Interviewer: The target is a bacterial methylated-DNA--protein-cysteine methyltransferase, with this sequence: MSYQAGIFETPLAPAVAVVDDRGALVQFFFAAQGSAEFPSLRGMAIRWNDEAIIPVVRQVGEYFENQRRHFDLPLAPMGSPFQKAVWAELTKIPFGTTMSYGELAARIGQPGGARAVGRANATNPIALVVPCHRVIGADGTLTGYAGGLPLKRALLEHEGVHRQNGQLELTGPLLPC

The starting design is a 67-residue minibinder: MKVEEKDGKVTVTLPASEMIDFLVKRHRAIKKAGEPTPESEIKPDENGNDVYELPLELFEEVEKLDQ

In silico complex, binder last:
Amino acid sequence: MSYQAGIFETPLAPAVAVVDDRGALVQFFFAAQGSAEFPSLRGMAIRWNDEAIIPVVRQVGEYFENQRRHFDLPLAPMGSPFQKAVWAELTKIPFGTTMSYGELAARIGQPGGARAVGRANATNPIALVVPCHRVIGADGTLTGYAGGLPLKRALLEHEGVHRQNGQLELTGPLLPC
Amino acid sequence: MKVEEKDGKVTVTLPASEMIDFLVKRHRAIKKAGEPTPESEIKPDENGNDVYELPLELFEEVEKLDQ
Repeated sequence: MSYQAGIFETPLAPAVAVVDDRGALVQFFFAAQGSAEFPSLRGMAIRWNDEAIIPVVRQVGEYFENQRRHFDLPLAPMGSPFQKAVWAELTKIPFGTTMSYGELAARIGQPGGARAVGRANATNPIALVVPCHRVIGADGTLTGYAGGLPLKRALLEHEGVHRQNGQLELTGPLLPC
Repeated sequence: MKVEEKDGKVTVTLPASEMIDFLVKRHRAIKKAGEPTPESEIKPDENGNDVYELPLELFEEVEKLDQ
């Protein structure tokens, strides 16, 4: 299996997209300040070619320009069957809505499995397009995001999600990105 | 960053976490010039660092963005 990757700018941060040889999206992440190495890139032969990700660039651009609320991109995330079940359920959460970890667990037939679902949500290899940012704590708290809580908050705010009790932070305000 | 130049090409070697930042700067340099991104392959070395070869002229544009 060979992979191609590209880089493009978004209003929040530069982003990296990785596609397989069929053009299906395998990874997407924001290259935010201090971003961690994404584990599935290590040891892979990646051909860097921005033309390979043009459909991703177009649809992500449309999302940030308020012209798109649902992505129509082929996806091929790598993971366990449980992870893939969680990620598939994430794609059903509509733009501008949220779901608790417990509700997500119930939807995949695992009531009481909020912690396992949370771990699967945190390992989502395809940020934004698989909308793990739309899963929050039952009390409205933001509990984590691979690109950091400022990015999660910014995505939710872009989608018009607000909490009247001000619970966008778990540990207090984060410094500006 | 380890930098080796040969025959108008530059080979950079750096940790994977730093290679993404380098590629962002490369992307910005290419966009400023209005040219298509050349295909390239990046592979880890035996120490887990990423190794990337690019034209000298492009490397120099990336270095300007680092200033």

How does it sit on the target?

Designer: Every structure and outcome here is a computational prediction about the interface, not a measurement. On the binder's first helix, Ile20 rests against target Phe29 and Trp48, Leu23 against Trp48, and Val24 against Ile7 and Pro14. Binder His27 hydrogen-bonds to the backbone of target Ile7, and binder Arg28 forms a salt bridge with target Glu9. A binder loop passes target Arg47, Asn49 and Asp50, leading into the third strand, where Ser40 pairs backbone to backbone with target Trp48.

Interviewer: The first trial on the binder is His27→Asn + Thr37→Ile. What happens?

Designer: His27 lies against target Ile7 as well as bonding to it, while Thr37, in the loop, touches and hydrogen-bonds to target Asp50. Replacing both brings a predicted gain, and this becomes the running best. Asn27 only grazes target Ile7 and Asp50, and Ile37 leans on Asp50 without a bond. Hydrogen bonds to target Asn49 and Arg42 also disappear, so the contacts don't explain the gain.

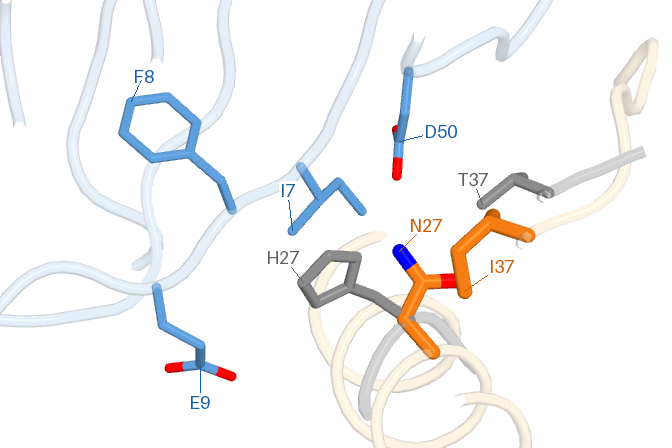
His27→Asn + Thr37→Ile near target Ile7, Phe8, Glu9 and Asp50, with old side chains gray, new ones orange and target residues blue. Each close-up shows one of several predicted models, with close polar atoms joined by dashes; the text follows the consensus of the predictions, so the two can differ.

Interviewer: What about Ala16→Pro + Ile42→Gln + Tyr52→Leu?

Designer: Ala16, on the first helix, skims target Arg42. Ile42, on the third strand, pairs with the backbone of target Ile46 and rests on Trp48. Tyr52, on the fourth strand, has no lasting contact. The result is a predicted gain, and all three carry forward. Gln42 keeps the old contacts and adds a hydrogen bond to target Trp48, while binder Pro44 settles against target Met44. Glutamine may suit tryptophan by offering both a packing surface and a polar tip, though its contribution isn't isolated.

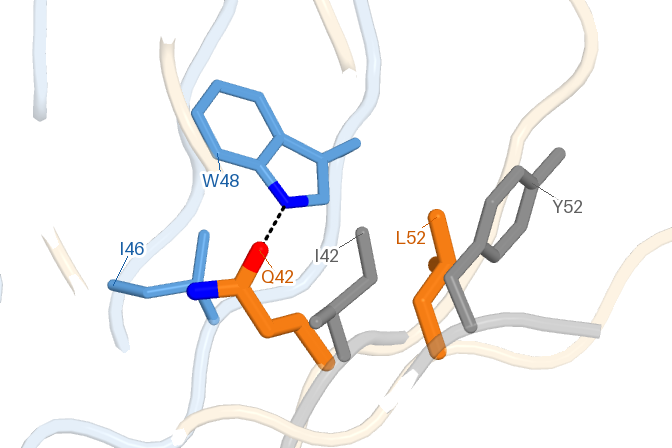
Ile42→Gln + Tyr52→Leu, shown with target Ile46 and Trp48.

Interviewer: How does Pro38→Tyr + Pro44→Trp fare?

Designer: Pro38, in the loop, brushes target Trp48, and Pro44, on the third strand, lies against target Gly43, Met44 and Ala45. A large predicted loss follows. The variant can't be placed reliably, so its contacts are unknown. Trading rigid prolines for bulky aromatics may loosen the backbone or crowd the interface.

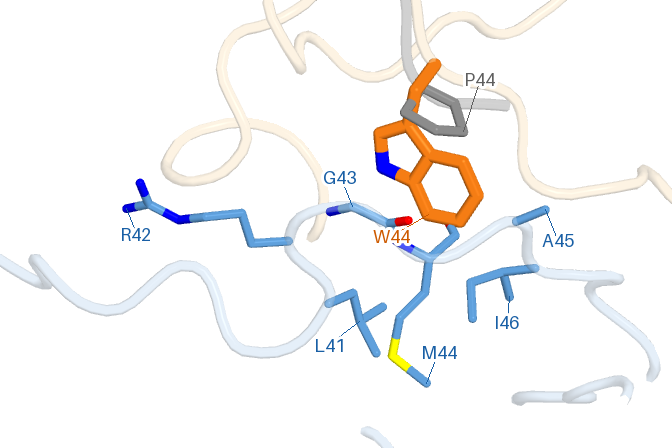
Pro44→Trp, overlaid on the earlier design's pose, beside target Leu41 through Ile46.

Interviewer: And Arg28→Glu + Glu41→Gln?

Designer: Arg28 makes the salt bridge to target Glu9, while Glu41, on the third strand, just reaches target Ile46 and Arg47. This is a large predicted loss, with no dependable binding arrangement. Glu28 plausibly repels target Glu9, and Gln41 removes a negative charge near target Arg47. Either could matter.

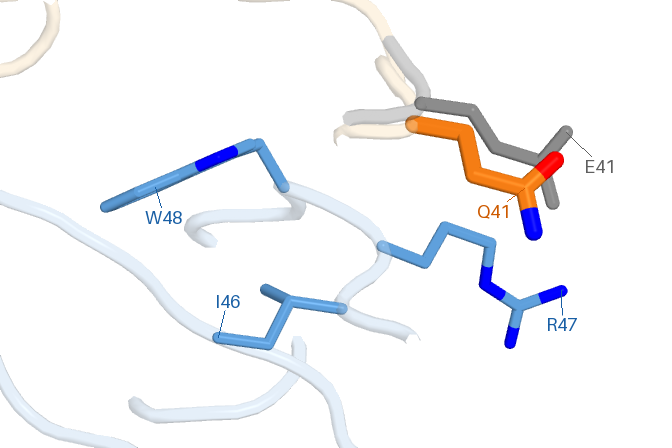
Glu41→Gln beside target Ile46, Arg47 and Trp48.

Interviewer: What comes of Pro16→Tyr + Val24→Trp + Glu39→Asn?

Designer: Pro16 grazes target Arg42, Val24 nestles against target Ile7 and Pro14, and Glu39, in the loop, rests on target Asn49. The predicted loss is large, and the binder's placement becomes uncertain. Tryptophan may be too big for valine's space, but the other replacements could share the blame.

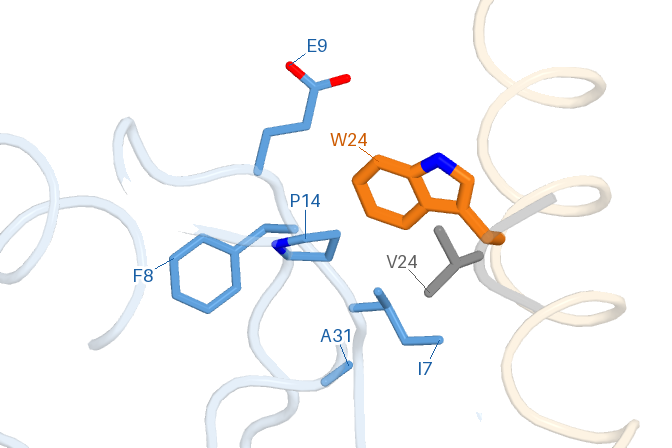
Val24→Trp among target Ile7, Phe8, Glu9, Pro14 and Ala31.

Interviewer: What does Arg26→Leu + Ile37→Asn + Glu39→Asn do?

Designer: Arg26, on the first helix, has no stable target contact. Ile37 touches target Asp50, and Glu39 target Asn49. Together the replacements give a large predicted loss. Asn37 hydrogen-bonds to Asp50 and Asn39 stays on Asn49, but binder Ile20 leaves target Val16 and Trp48, and binder Pro44 leaves target Met44. The lost nonpolar packing may outweigh the new bond.

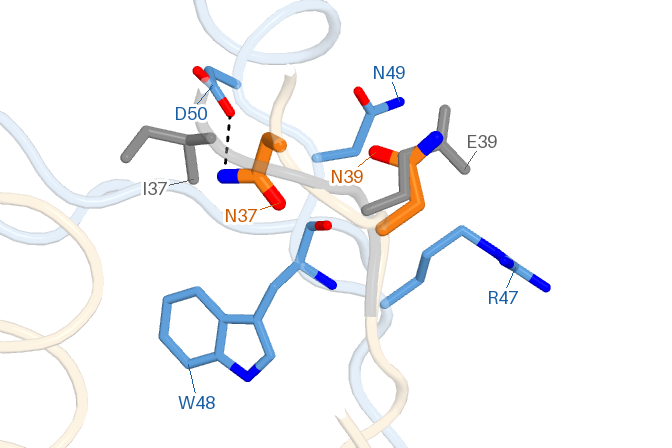
Ile37→Asn + Glu39→Asn alongside target Arg47 through Asp50.

Interviewer: How about Asn27→Trp + Glu39→Ser?

Designer: Asn27 scarcely meets target Ile7, and Glu39 sits on target Asn49. It comes out as a predicted loss. Trp27 bonds to the backbone of target Ile7 and covers Ile7, Phe8 and Glu9, while Ser39 bonds to target Arg47. However, binder Ile20, Leu23 and Pro44 lose target Val16, Ile7 and Met44, respectively. The local additions seem to cost fit elsewhere.

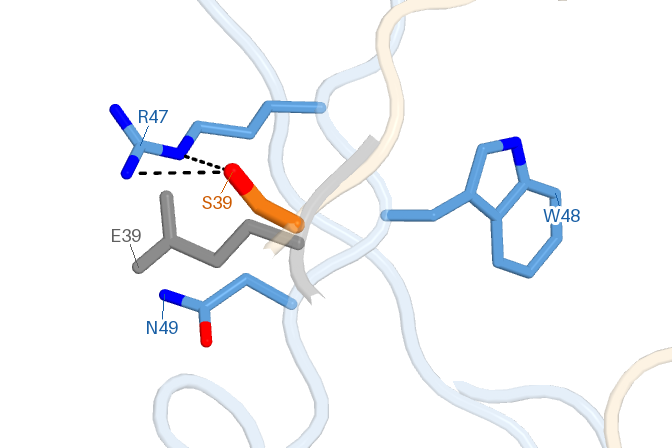
Glu39→Ser with target Arg47, Trp48 and Asn49.

Interviewer: And Ile37→Asn + Glu39→Asn + Glu63→Leu?

Designer: Ile37 and Glu39 lie against target Asp50 and Asn49, while Glu63, on the second helix, has no regular partner on the target. The trial ends in a large predicted loss, without a trustworthy pose. The loop pair is suspect, since it also appears in an earlier large loss.

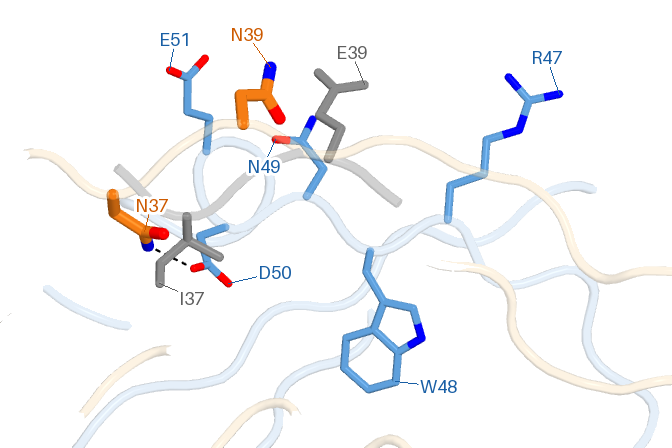
Ile37→Asn + Glu39→Asn near target Arg47 through Glu51.

Interviewer: Where does Asn27→Thr + Glu39→Asn lead?

Designer: It starts from Asn27's faint touch on target Ile7 and Glu39's contact with target Asn49, and leads to a predicted loss. Thr27 presses on Ile7, and Asn39 on target Arg47 and Asn49. Yet binder Ile20 loses target Trp48, Leu23 loses Ile7, and Pro44 loses Met44. Closer contact at binder position 27 may again come with a poorer seat for the helix.

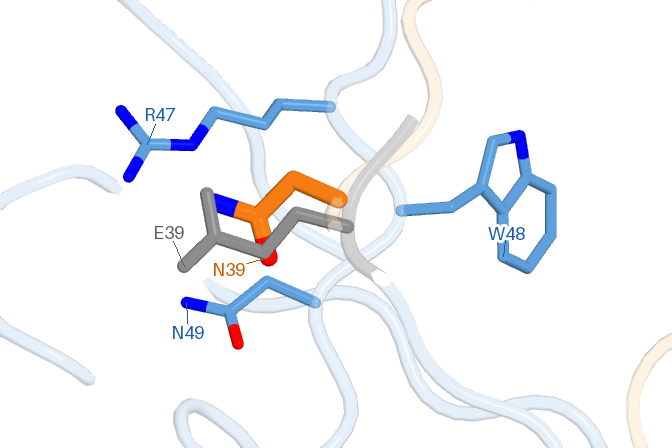
Glu39→Asn beside target Arg47, Trp48 and Asn49.

Interviewer: What about Ile37→Asn + Glu39→Asn alone?

Designer: Only the loop residues touching target Asp50 and Asn49 change, and the outcome is a large predicted loss. No reliable pose emerges. The pair is therefore enough to do harm in this background, perhaps by altering the loop's preferred shape.

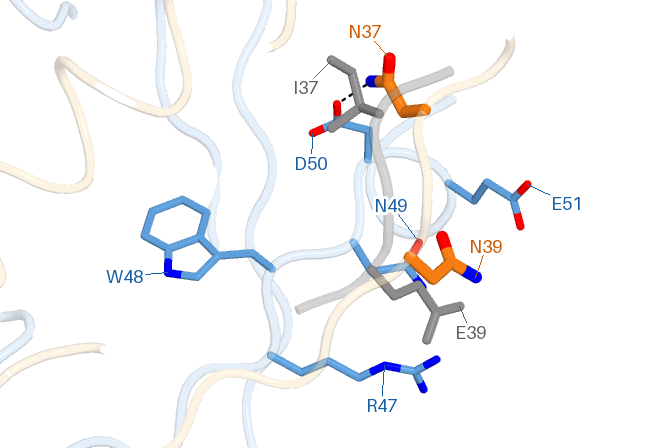
Ile37→Asn + Glu39→Asn with target Arg47 through Glu51.

Interviewer: What happens with Glu39→Asn + Glu60→Pro?

Designer: Glu39 rests on target Asn49, and Glu60, on the second helix, makes no consistent contact. Here there is a predicted gain, and both replacements join the running best. Asn39 stays on Asn49, Pro60 finds no steady partner, and binder Ile37 eases off target Asp50. These contacts offer no clear reason for the gain.

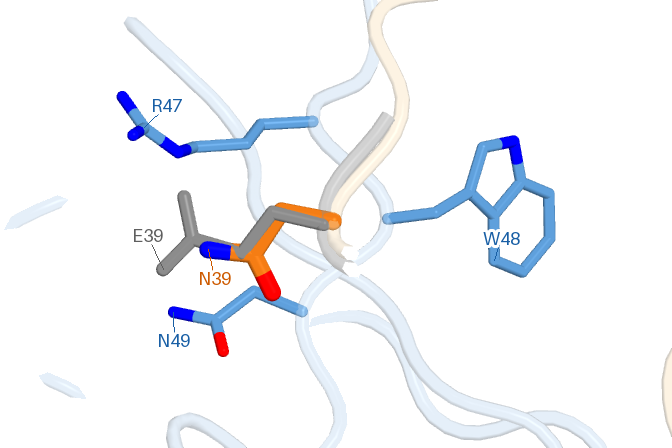
Glu39→Asn next to target Arg47, Trp48 and Asn49.

Interviewer: How does Asn27→His + Asn39→Ser + Ser40→Asn compare?

Designer: Asn27 grazes target Ile7, Asn39 touches target Asn49, and Ser40 lies on target Trp48 and pairs with its backbone. Against the running best, it is a predicted loss. His27 hydrogen-bonds to target Asp50 and the Ile7 backbone, and Ser39 stays on Asn49. Asn40 keeps the backbone pairing but not the packing. Asparagine is generally less at home in strands, which might contribute.

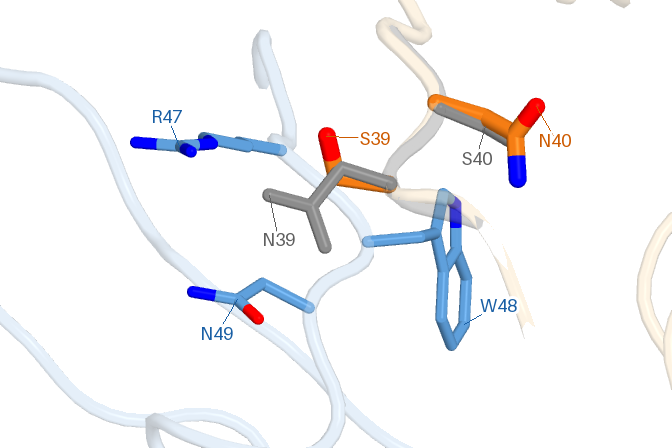
Asn39→Ser + Ser40→Asn by target Arg47, Trp48 and Asn49.

Interviewer: And Asp21→Pro + Arg26→Leu + Ile37→Asn?

Designer: Asp21 and Arg26, on the first helix, lack steady target contacts, and Ile37 now only skims target Asp50. The set yields a predicted gain and becomes the running best. Asn37 hydrogen-bonds to Asp50, a natural match of amide and carboxylate, while Pro21 and Leu26 gain no contacts. That bond is unlikely to be the whole explanation, because Leu26, Asn37 and Asn39 together give a large predicted loss when Pro21 and Pro60 are absent. One or both prolines may adjust the binder's shape.

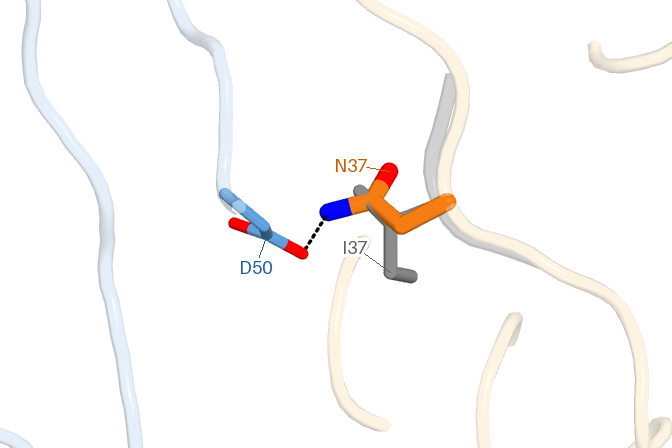
Ile37→Asn beside target Asp50.

Interviewer: What follows from Asn37→His + Pro44→Ser?

Designer: Asn37 has its bond to target Asp50, and Pro44 rests on target Gly43. Changing them causes a large predicted loss. His37 still bonds to Asp50 and also lies against it, whereas Ser44 has no lasting contact. That points toward the missing proline, without proving it.

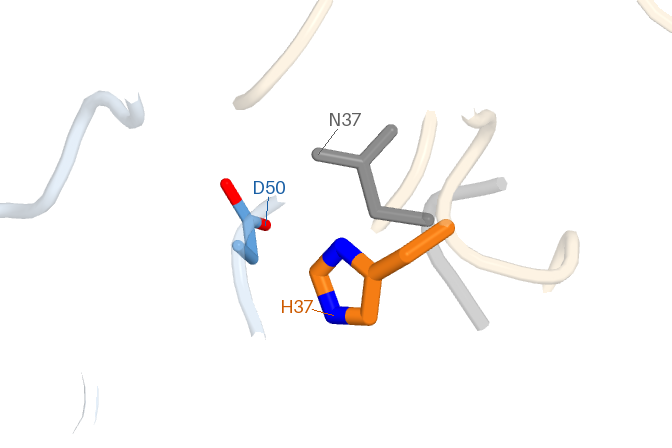
Asn37→His next to target Asp50.

Interviewer: What about Asn37→Thr + Asn39→Asp + Gln42→Ile?

Designer: The asparagines meet target Asp50 and Asn49, and Gln42 holds target Trp48 and the Ile46 backbone. The prediction is a large loss. Thr37 touches target Trp48 and Asp50 without bonding, and Ile42 keeps only the backbone pairing. Binder Asp39 and Lys31 gain salt bridges to target Arg47 and Asp50, but binder Ile20 loses Trp48 and Val24 loses Ile7. The added charge pairs apparently can't make up for the disturbed packing and lost hydrogen bonds.

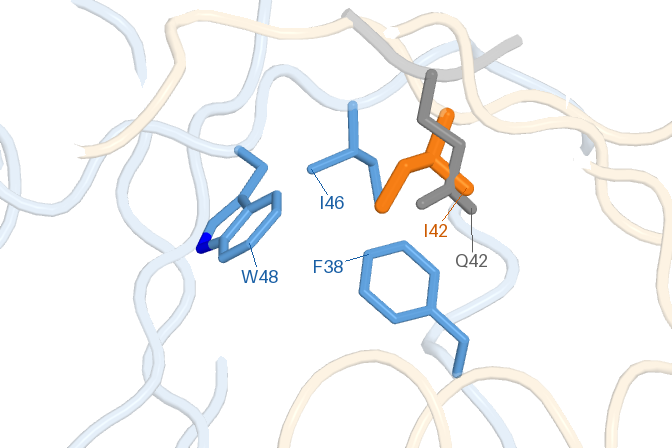
Gln42→Ile with target Phe38, Ile46 and Trp48.

Interviewer: How does Leu23→Tyr + Ser40→Leu + Leu52→Phe do?

Designer: Leu23 spans target Ile7 and Trp48, Ser40 pairs with the Trp48 backbone, and Leu52 just reaches Trp48. This produces a large predicted loss. The new residues keep those contacts, and binder Met19 and Ile20 add some, though binder Pro44 leaves target Gly43. The contacts give little explanation, but three larger side chains around Trp48 may crowd it.

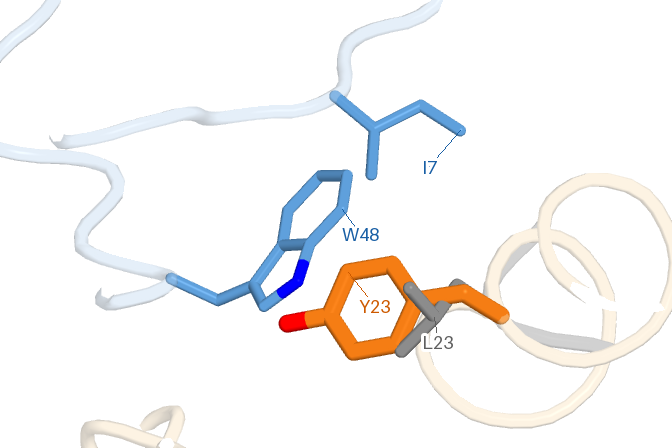
Leu23→Tyr near target Ile7 and Trp48.

Interviewer: And Ser17→Asn + Leu23→Lys + Lys43→Arg?

Designer: Ser17, on the first helix, brushes target Glu37 and Arg42. Leu23 lies on target Ile7 and Trp48, and Lys43, on the third strand, skims target Met44 and Ala45. The prediction is essentially unchanged, so the running best stays. Asn17 and Arg43 remain peripheral, while Lys23 keeps both of leucine's contacts, probably through the nonpolar stem of its side chain.

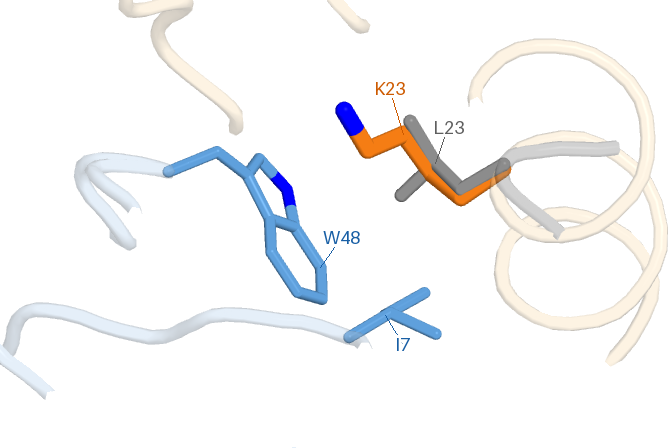
Leu23→Lys near target Ile7 and Trp48.

Interviewer: Which design is best overall?

Designer: The one carrying Ala16→Pro + Asp21→Pro + Arg26→Leu + His27→Asn + Thr37→Asn + Glu39→Asn + Ile42→Gln + Tyr52→Leu + Glu60→Pro. It shows a large predicted gain over the start, with a confidently modelled interface. Its sequence is: MKVEEKDGKVTVTLPPSEMIPFLVKLNRAIKKAGEPNPNSEQKPDENGNDVLELPLELFPEVEKLDQ

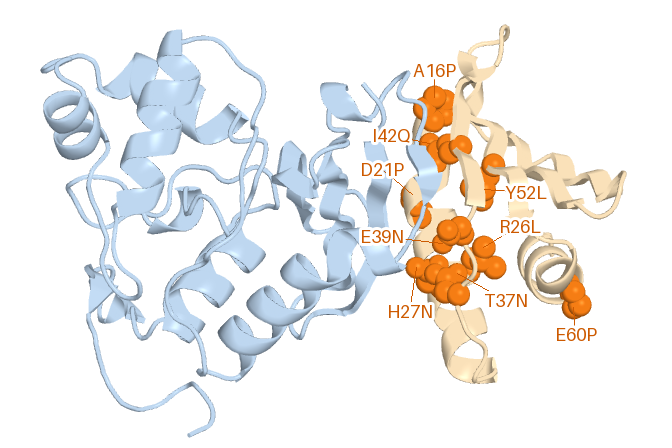
The whole final complex, with the target pale blue, the binder pale orange and side chains that differ from the start as orange spheres.

Interviewer: So what does this target want from a binder?

Designer: The predictions favor a helix and a strand meeting around target Trp48. On the helix, moderately sized nonpolar side chains do the packing: Ile20 on target Val16 and Trp48, Leu23 on Ile7 and Trp48, and Val24 on Ile7 and Pro14. Lysine appears tolerable at binder position 23. Binder Arg28 supplies a positive charge opposite target Glu9, and designs with a lightly touching Asn27 fare best.

On the strand, binder Ser40 and Gln42 pair with the backbones of target Trp48 and Ile46, and the glutamine also hydrogen-bonds to Trp48. Binder Glu41 forms a salt bridge with target Arg47, and compact Pro44 rests on target Gly43. In the loop, the neutral amides of Asn37 and Asn39 meet target Asp50 and Asn49, though that pair is favored only alongside changes elsewhere.

Since the replacements come in groups, the cautions are inferences. The predictions lean against added bulk at binder positions 23, 24 and 40, a negative charge at 28, and replacing Pro44. They also disfavor extra polar contacts that come at the cost of packing around target Ile7 and Trp48.